Interviewer: The target is a bacterial protein, the cytotoxic translational repressor of a toxin-antitoxin stability system.

Its sequence: MWHLNKVTASFTAHLPRAAQNNFDTFQNAIHNLGIHPRDAAQMLGSADYKRLGTSDQYQIRLSGSERATFLVDTATRTVTILQVGGHT

The starting nanobody, numbered sequentially along the chain: QVQLQESGGGLVQAGGSLRLSCAASGSTSSIQFMDWDRQAPGKQRELVATIINNGNILYADSVKGRFTISRDNAKNTVYLQMNSLKPEDTAVYYCNALVRIGYGDWVKYWGQGTQVTVSS

The predicted pose of the binder on its target:
């Protein structure tokens, strides 16, 4: 069962409503349904789930201009949210 | 508050079909997800299918191609059409809803469950 940790996450001020709704869906799919973050991203539709370079960081698209970045730890089944909002 | 009532369970032969219903009542406008979970005796509860209020759907791999979740917004009712049933589908099926109760706060409500028994 997957879990989500956002204790140290940085949220962009004034996140647009569409991006906030998509992040809520992503978060709740992982935290309340316990599903893998890739499957959670599929529930958003075309969220463009991808790894950033060679790091453990991943990204999804929340809206046309807004992204979320996070770590995916398969051993602990934990998603750690880094930043919500902004463009990479 | 949200109340959920499942119906449509029963005994069916392997290869048969059943349609489960879950009627939601109460403060239903704040529902974000509605999903079906199942629990067989001595096993952990598992997600079967979920539908979110924008219509997007997720299925467990074990039921893909056999089960279909759908929603009737006018009746606040979610359905699970179960085709090609197997004995391993035998379980109590629970409807549940994830409901927003405040900014940043969600709670999950559960139905009482409906038994599905698939005989060989």
């Amino acid at each position: 069962m997957w879990h989500l940790n956002k204790v140290t996450a940085s949220f962009t001020a004034h996140l647009p409503r569409a991006a906030q709704n998509n992040f809520d869906t992503f978060q709740n799919a992982i935290h309340n349904l316990g599903i893998h973050p890739r499957d959670a991203a599929q529930m958003l539709g075309s969220a463009d789930y991808k790894r950033l370079g060679t790091s453990d960081q991943y990204q999804i698209r929340l809206s046309g201009s807004e992204r979320a970045t996070f770590l995916v730890d398969t051993a602990t089944r934990t998603v750690t949210i880094l930043q919500v909002g902004g463009h990479t | 508050q949200v109340q959920l009532q499942e119906s449509g369970g029963g005994l069916v032969q392997a290869g048969g079909s059943l349609r489960l219903s879950c009627a939601a009542s109460g403060s239903t406008s704040s529902i974000q997800f509605m999903d079906w979970d199942r629990q067989a005796p001595g096993k952990q509860r598992e997600l079967v299918a979920t539908i979110i209020n924008n219509g997007n759907i997720l299925y467990a791999d074990s039921v893909k191609g056999r089960f279909t979740i759908s929603r009737d917004n006018a009746k606040n009712t979610v359905y699970l059409q179960m085709n090609s049933l197997k004995p391993e589908d035998t379980a109590v099926y629970y409807c549940n809803a994830l409901v927003r109760i405040g900014y940043g706060d969600w709670v999950k409500y559960w139905g009482q469950g409906t038994q599905v028994t698939v005989s060989s």

Designer: Every structure and binding outcome here is computed rather than measured.

Interviewer: Take T50L. The binder's T50, in CDR2, rests against target L33 and M43. In which direction does the swap push predicted binding?

Designer: Downward, and the variant cannot be placed reliably on the target. Leucine suits greasy neighbours in principle, but it may be too bulky here. The starting design remains our template, the best so far.

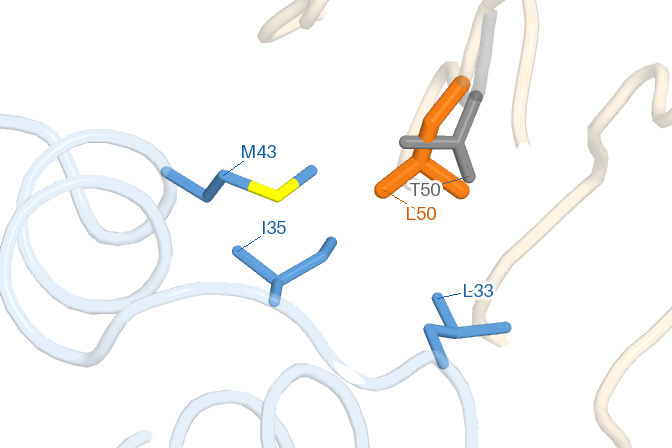
T50L beside target L33, I35 and M43, with the old side chain gray, the new one orange and the target's residues blue. Throughout, dashed lines are the polar contacts of just the one model drawn; the discussion ignores those that don't recur across predictions.

Interviewer: The binder's Y103, in CDR3, only grazes target Q20. Does Y103D reduce binding?

Designer: No, predicted binding holds. The aspartate finds no lasting partner, and the ring was probably contributing little. The template keeps Y103.

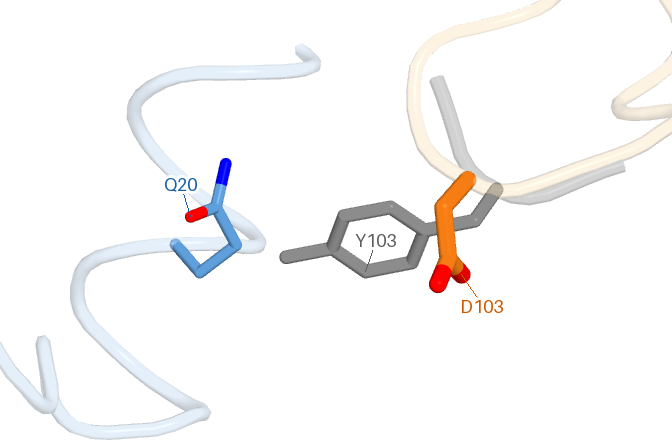
Y103D with target Q20.

Interviewer: The binder's L58, in CDR2, lies against target I35, D39 and M43. Is L58Y harmful or helpful?

Designer: Helpful, by the prediction, so it enters the template. Tyrosine meets the same three residues, while binder D35 gains contact with target L33, and framework L47 with target I35. A broad ring with a polar tip plausibly suits a greasy patch bordered by aspartate.

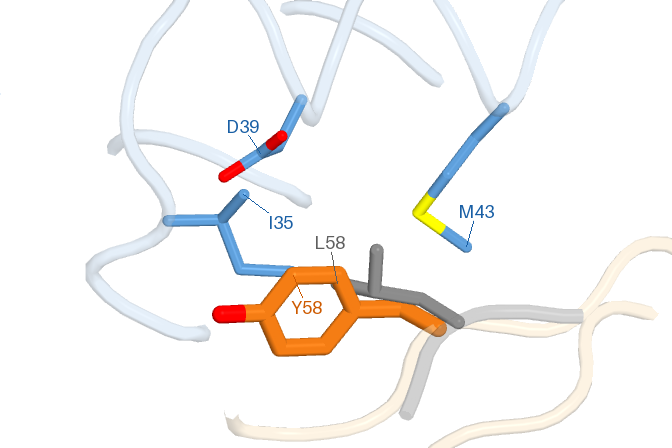
L58Y with target I35, D39 and M43.

Interviewer: In CDR3, the binder's W106 leans on target D24 and N28. Is the variant with W106Y a worse binder than the template?

Designer: No, it is predicted to bind about the same. Tyrosine keeps both contacts and adds a hydrogen bond to target D24, but binder D35 loses target L33. Gain and loss may cancel. W106 stays.

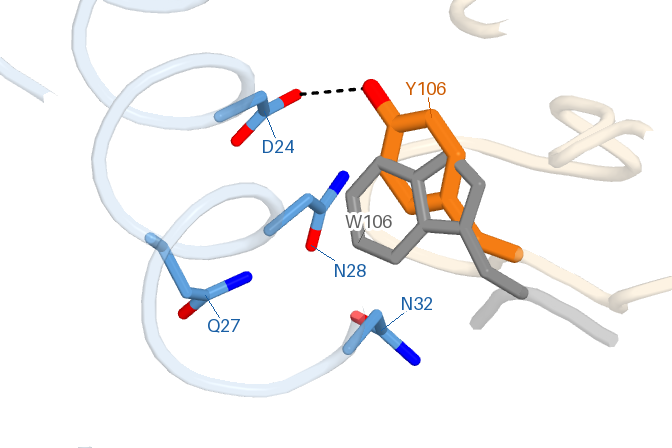
W106Y among target D24, Q27, N28 and N32.

Interviewer: That binder D35, in CDR1, touches target L33 in the template. True or false: with D35E, the nanobody no longer binds as well.

Designer: True, predicted binding falls sharply, and no dependable arrangement emerges. The charge is unchanged, so length is the likely problem: glutamate may push its carboxylate into the hydrophobic patch. We keep D35.

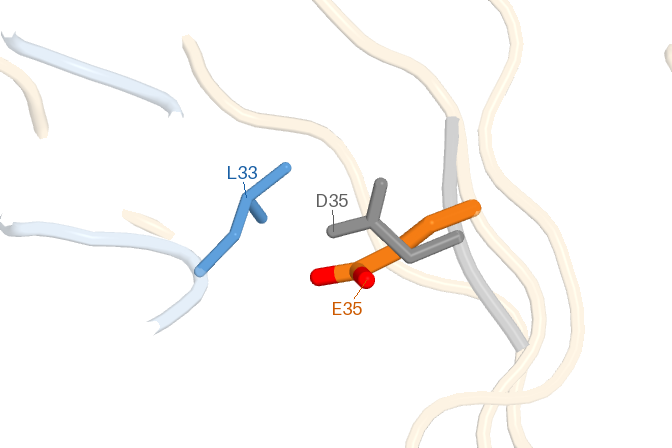
D35E next to target L33.

Interviewer: The binder's Q32, also in CDR1, hydrogen-bonds to target N28. Which way does Q32K move binding?

Designer: Down, in the prediction, so Q32 stays. Lysine makes no consistent contact with the target. Glutamine's amide can both donate and accept hydrogen bonds, which probably matches an asparagine better than a long, charged donor does.

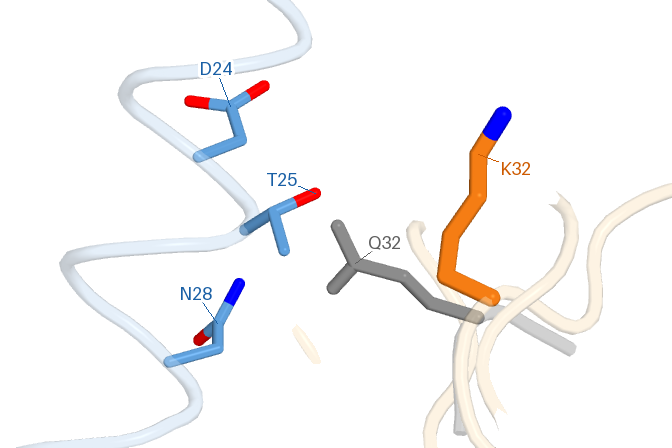
Q32K near target D24, T25 and N28.

Interviewer: In CDR2, the binder's N56 touches target M43 and hydrogen-bonds to its backbone. Does N56K reduce binding?

Designer: No, computed binding holds. Lysine still lies against that methionine but gives up the hydrogen bond, which suggests the bond is dispensable from this position. The template is unchanged.

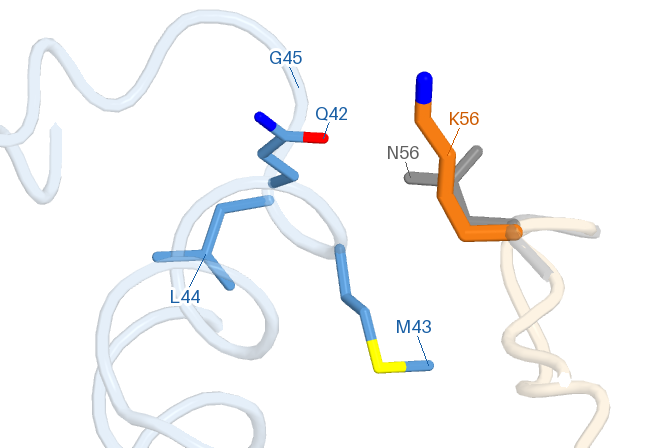
N56K alongside target Q42, M43, L44 and G45.

Interviewer: The binder's I52, in the same loop, also sits against target M43. Does I52N harm or help?

Designer: It helps greatly, as modelled, and joins Y58 in the template. Asparagine keeps the contact and adds a hydrogen bond to the backbone of target M43, although binder F33 loses touch with target N28. The likely benefit is that a similarly sized side chain now satisfies a polar backbone group, which isoleucine cannot do.

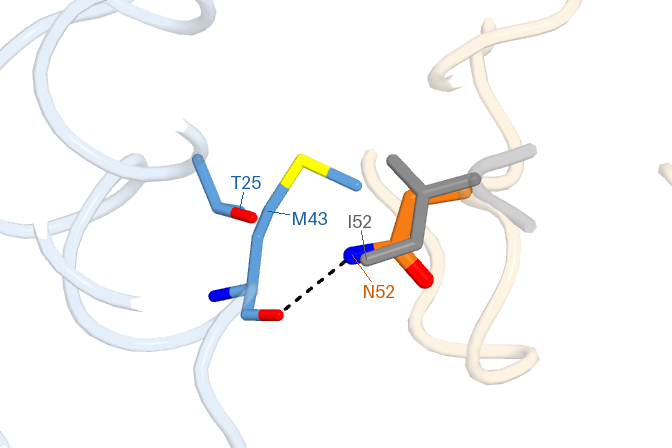
I52N with target T25 and M43.

Interviewer: Now F33I, L98F and W106Y together. In CDR1, binder F33 contacts target T25, A29, L33 and M43. In CDR3, binder L98 meets target N28 and N32, and W106 meets target D24 and N28. Is this a worse binder than the template?

Designer: Yes, it is predicted to bind far worse, with no trustworthy placement, and we keep none of them. W106Y alone was tolerated in an earlier template, so suspicion falls on removing the ring at 33 or adding one at 98, but the effects cannot be separated.

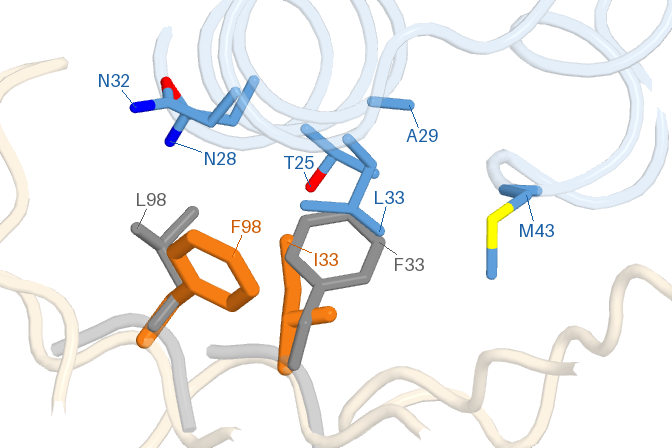
F33I and L98F laid onto the template's pose, with target T25, N28, A29, N32, L33 and M43.

Interviewer: Consider F33V, I57V and K108N. Binder F33 has those same partners, I57 in CDR2 just brushes target M43, and K108 in CDR3 hydrogen-bonds to the backbone of target N32. True or false: this variant no longer binds as well as the template.

Designer: True, it is expected to bind much less well, and its position on the target is uncertain. Valine may leave a hollow where the ring was, and asparagine may fall short of the backbone that lysine reached. No single swap can be blamed, and the template stands.

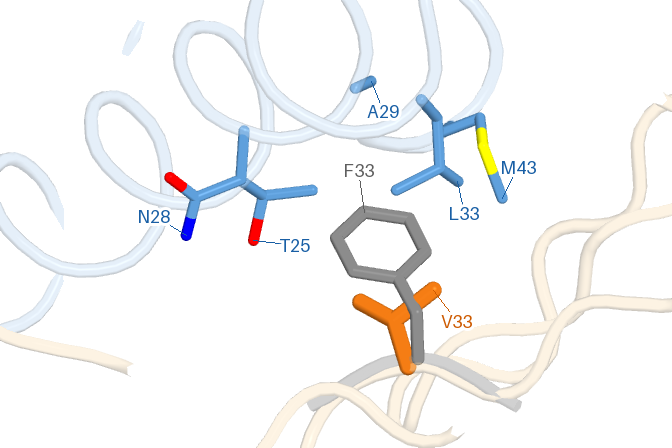
F33V laid onto the template's pose, with target T25, N28, A29, L33 and M43.

Interviewer: In the current template, binder N56 touches target M43 without a hydrogen bond. Where does N56Y push binding?

Designer: Downward, the prediction says, so N56 stays. Tyrosine spreads across target M43, L44 and G45, and binder R100 gains a hydrogen bond to target N21, but binder Q32 loses one it had to target T25. The ring may shift how the binder sits, though the contacts don't settle why this is worse.

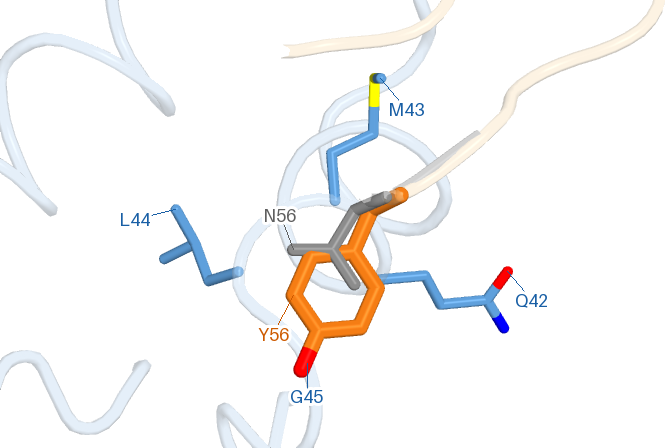
N56Y with target Q42, M43, L44 and G45.

Interviewer: What about F33M alone, replacing the binder ring that touches target T25, A29, L33 and M43? Does it reduce binding?

Designer: Yes, predicted binding drops steeply. Methionine keeps only target T25. Binder Q32 loses its hydrogen bonds to target T25 and N28, and binder D35 loses target L33, while binder R100 gains a bond to target N21. The flat, rigid ring seems to fill this spot and steady its neighbours in a way a flexible chain cannot. F33 stays.

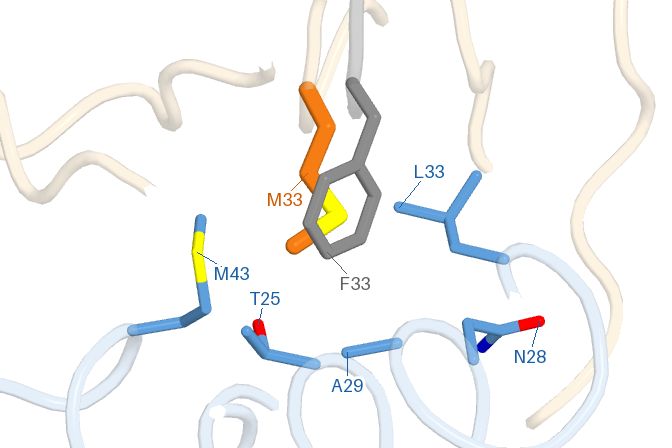
F33M amid target T25, N28, A29, L33 and M43.

Interviewer: The binder's Y58 covers target I35, D39 and M43. Is Y58D harmful or helpful?

Designer: Very harmful, apparently: the predicted complex has no convincing arrangement. Aspartate removes the hydrophobic surface that both leucine and tyrosine offered, and probably brings a negative charge close to target D39. We retain Y58.

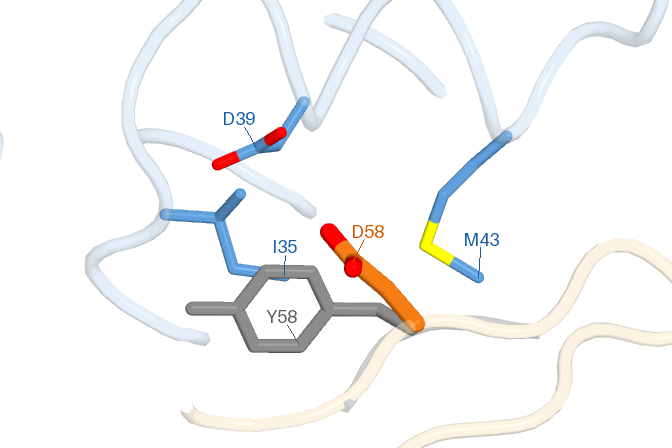
Y58D laid onto the template's pose, with target I35, D39 and M43.

Interviewer: Next door, binder I57 makes only glancing contact with target M43. Is the nanobody a worse binder after I57F?

Designer: Yes, far worse in the prediction, so I57 stays. Phenylalanine hardly reaches that methionine either. Binder F33 regains target N28, and binder Q32 loses its bond to target T25. Those small shifts don't explain so large a drop; perhaps isoleucine supports the shape of CDR2.

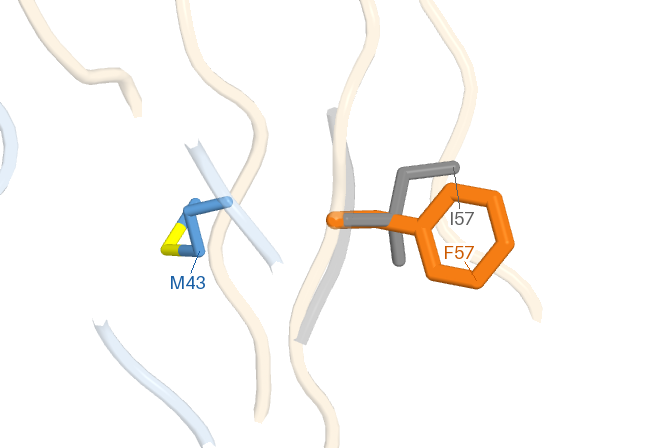
I57F near target M43.

Interviewer: True or false: with I57M, at that same lightly touching position, the nanobody no longer binds as well as the template.

Designer: True, it is predicted to bind less well, though the loss is smaller than with phenylalanine. Methionine also just skims target M43, so the contacts offer no explanation. Isoleucine's compact, branched shape may matter to the binder itself, and we keep it.

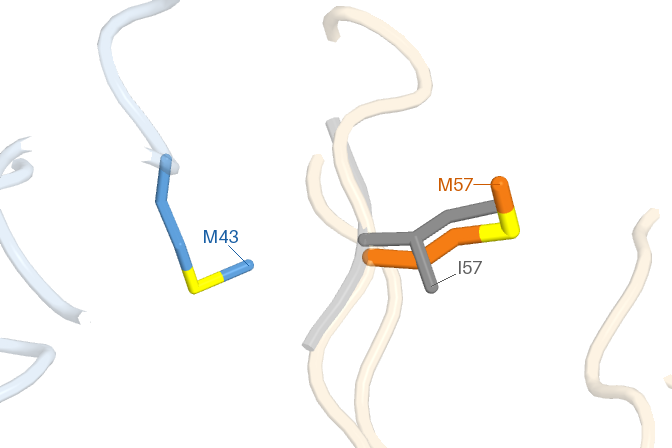
I57M near target M43.

Interviewer: Take D35T, N56Y and G104N together. Binder D35 touches target L33, binder N56 touches target M43, and G104, in CDR3, has no regular partner. In which direction do they push binding?

Designer: Upward, as predicted, and all three enter the template. Binder T35 now only grazes target L33, Y56 spans target M43, L44 and G45, and N104 lightly brushes target K6 and Q27. Removing a charge beside a leucine could help, but no swap can take the credit. N56Y alone was predicted to hurt, so its companions either outweigh it or change its effect.

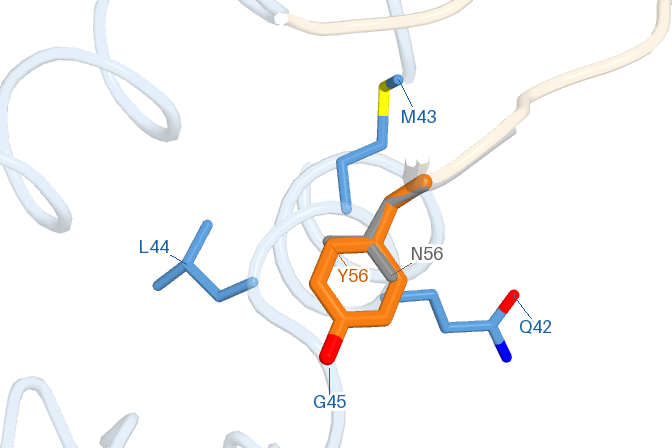
N56Y, as part of the combined variant, with target Q42, M43, L44 and G45.

Interviewer: Which design is best overall?

Designer: That one, carrying D35T, I52N, N56Y, Y58 in place of leucine, and G104N. It is predicted to bind far better than the start, with a confidently modelled interface.

Its sequence: QVQLQESGGGLVQAGGSLRLSCAASGSTSSIQFMTWDRQAPGKQRELVATINNNGYIYYADSVKGRFTISRDNAKNTVYLQMNSLKPEDTAVYYCNALVRIGYNDWVKYWGQGTQVTVSS

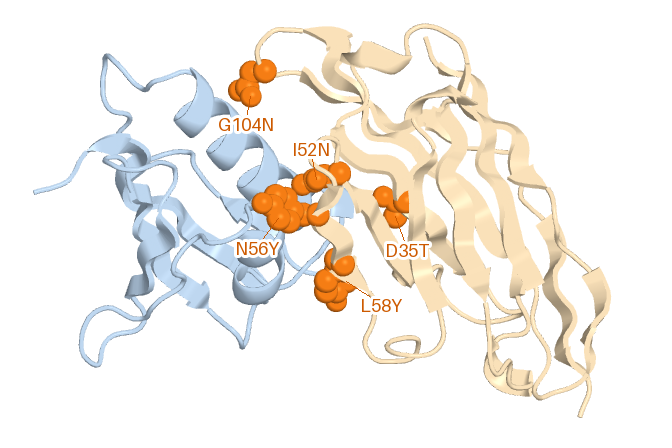
The whole final complex, with the target pale blue, the binder pale orange and side chains that differ from the start as orange spheres.

Interviewer: What does this target want from a binder?

Designer: The predictions favor covering the largely helical, hydrophobic patch of target A29, L33, I35 and M43. On the binder, that means phenylalanine at 33, tyrosine at 58 and a small threonine at 50, with L47 alongside. Asparagine at 52, bonding to the backbone of target M43, gives the largest predicted gain from a single swap.

Along the target's polar stretch, they favor binder Q32 bonding to target N28, and tryptophan or tyrosine at 106 against target D24 and N28. Binder L98 and the bond from K108 to the backbone of target N32 persist, though neither is tested alone. Binder T35, Y56 and N104 are supported only as a set, and position 103 appears to matter little.

They disfavor losing the ring at binder position 33, glutamate at 35, leucine at 50, lysine at 32, aspartate at 58, and phenylalanine or methionine at 57, even though that position scarcely meets the target.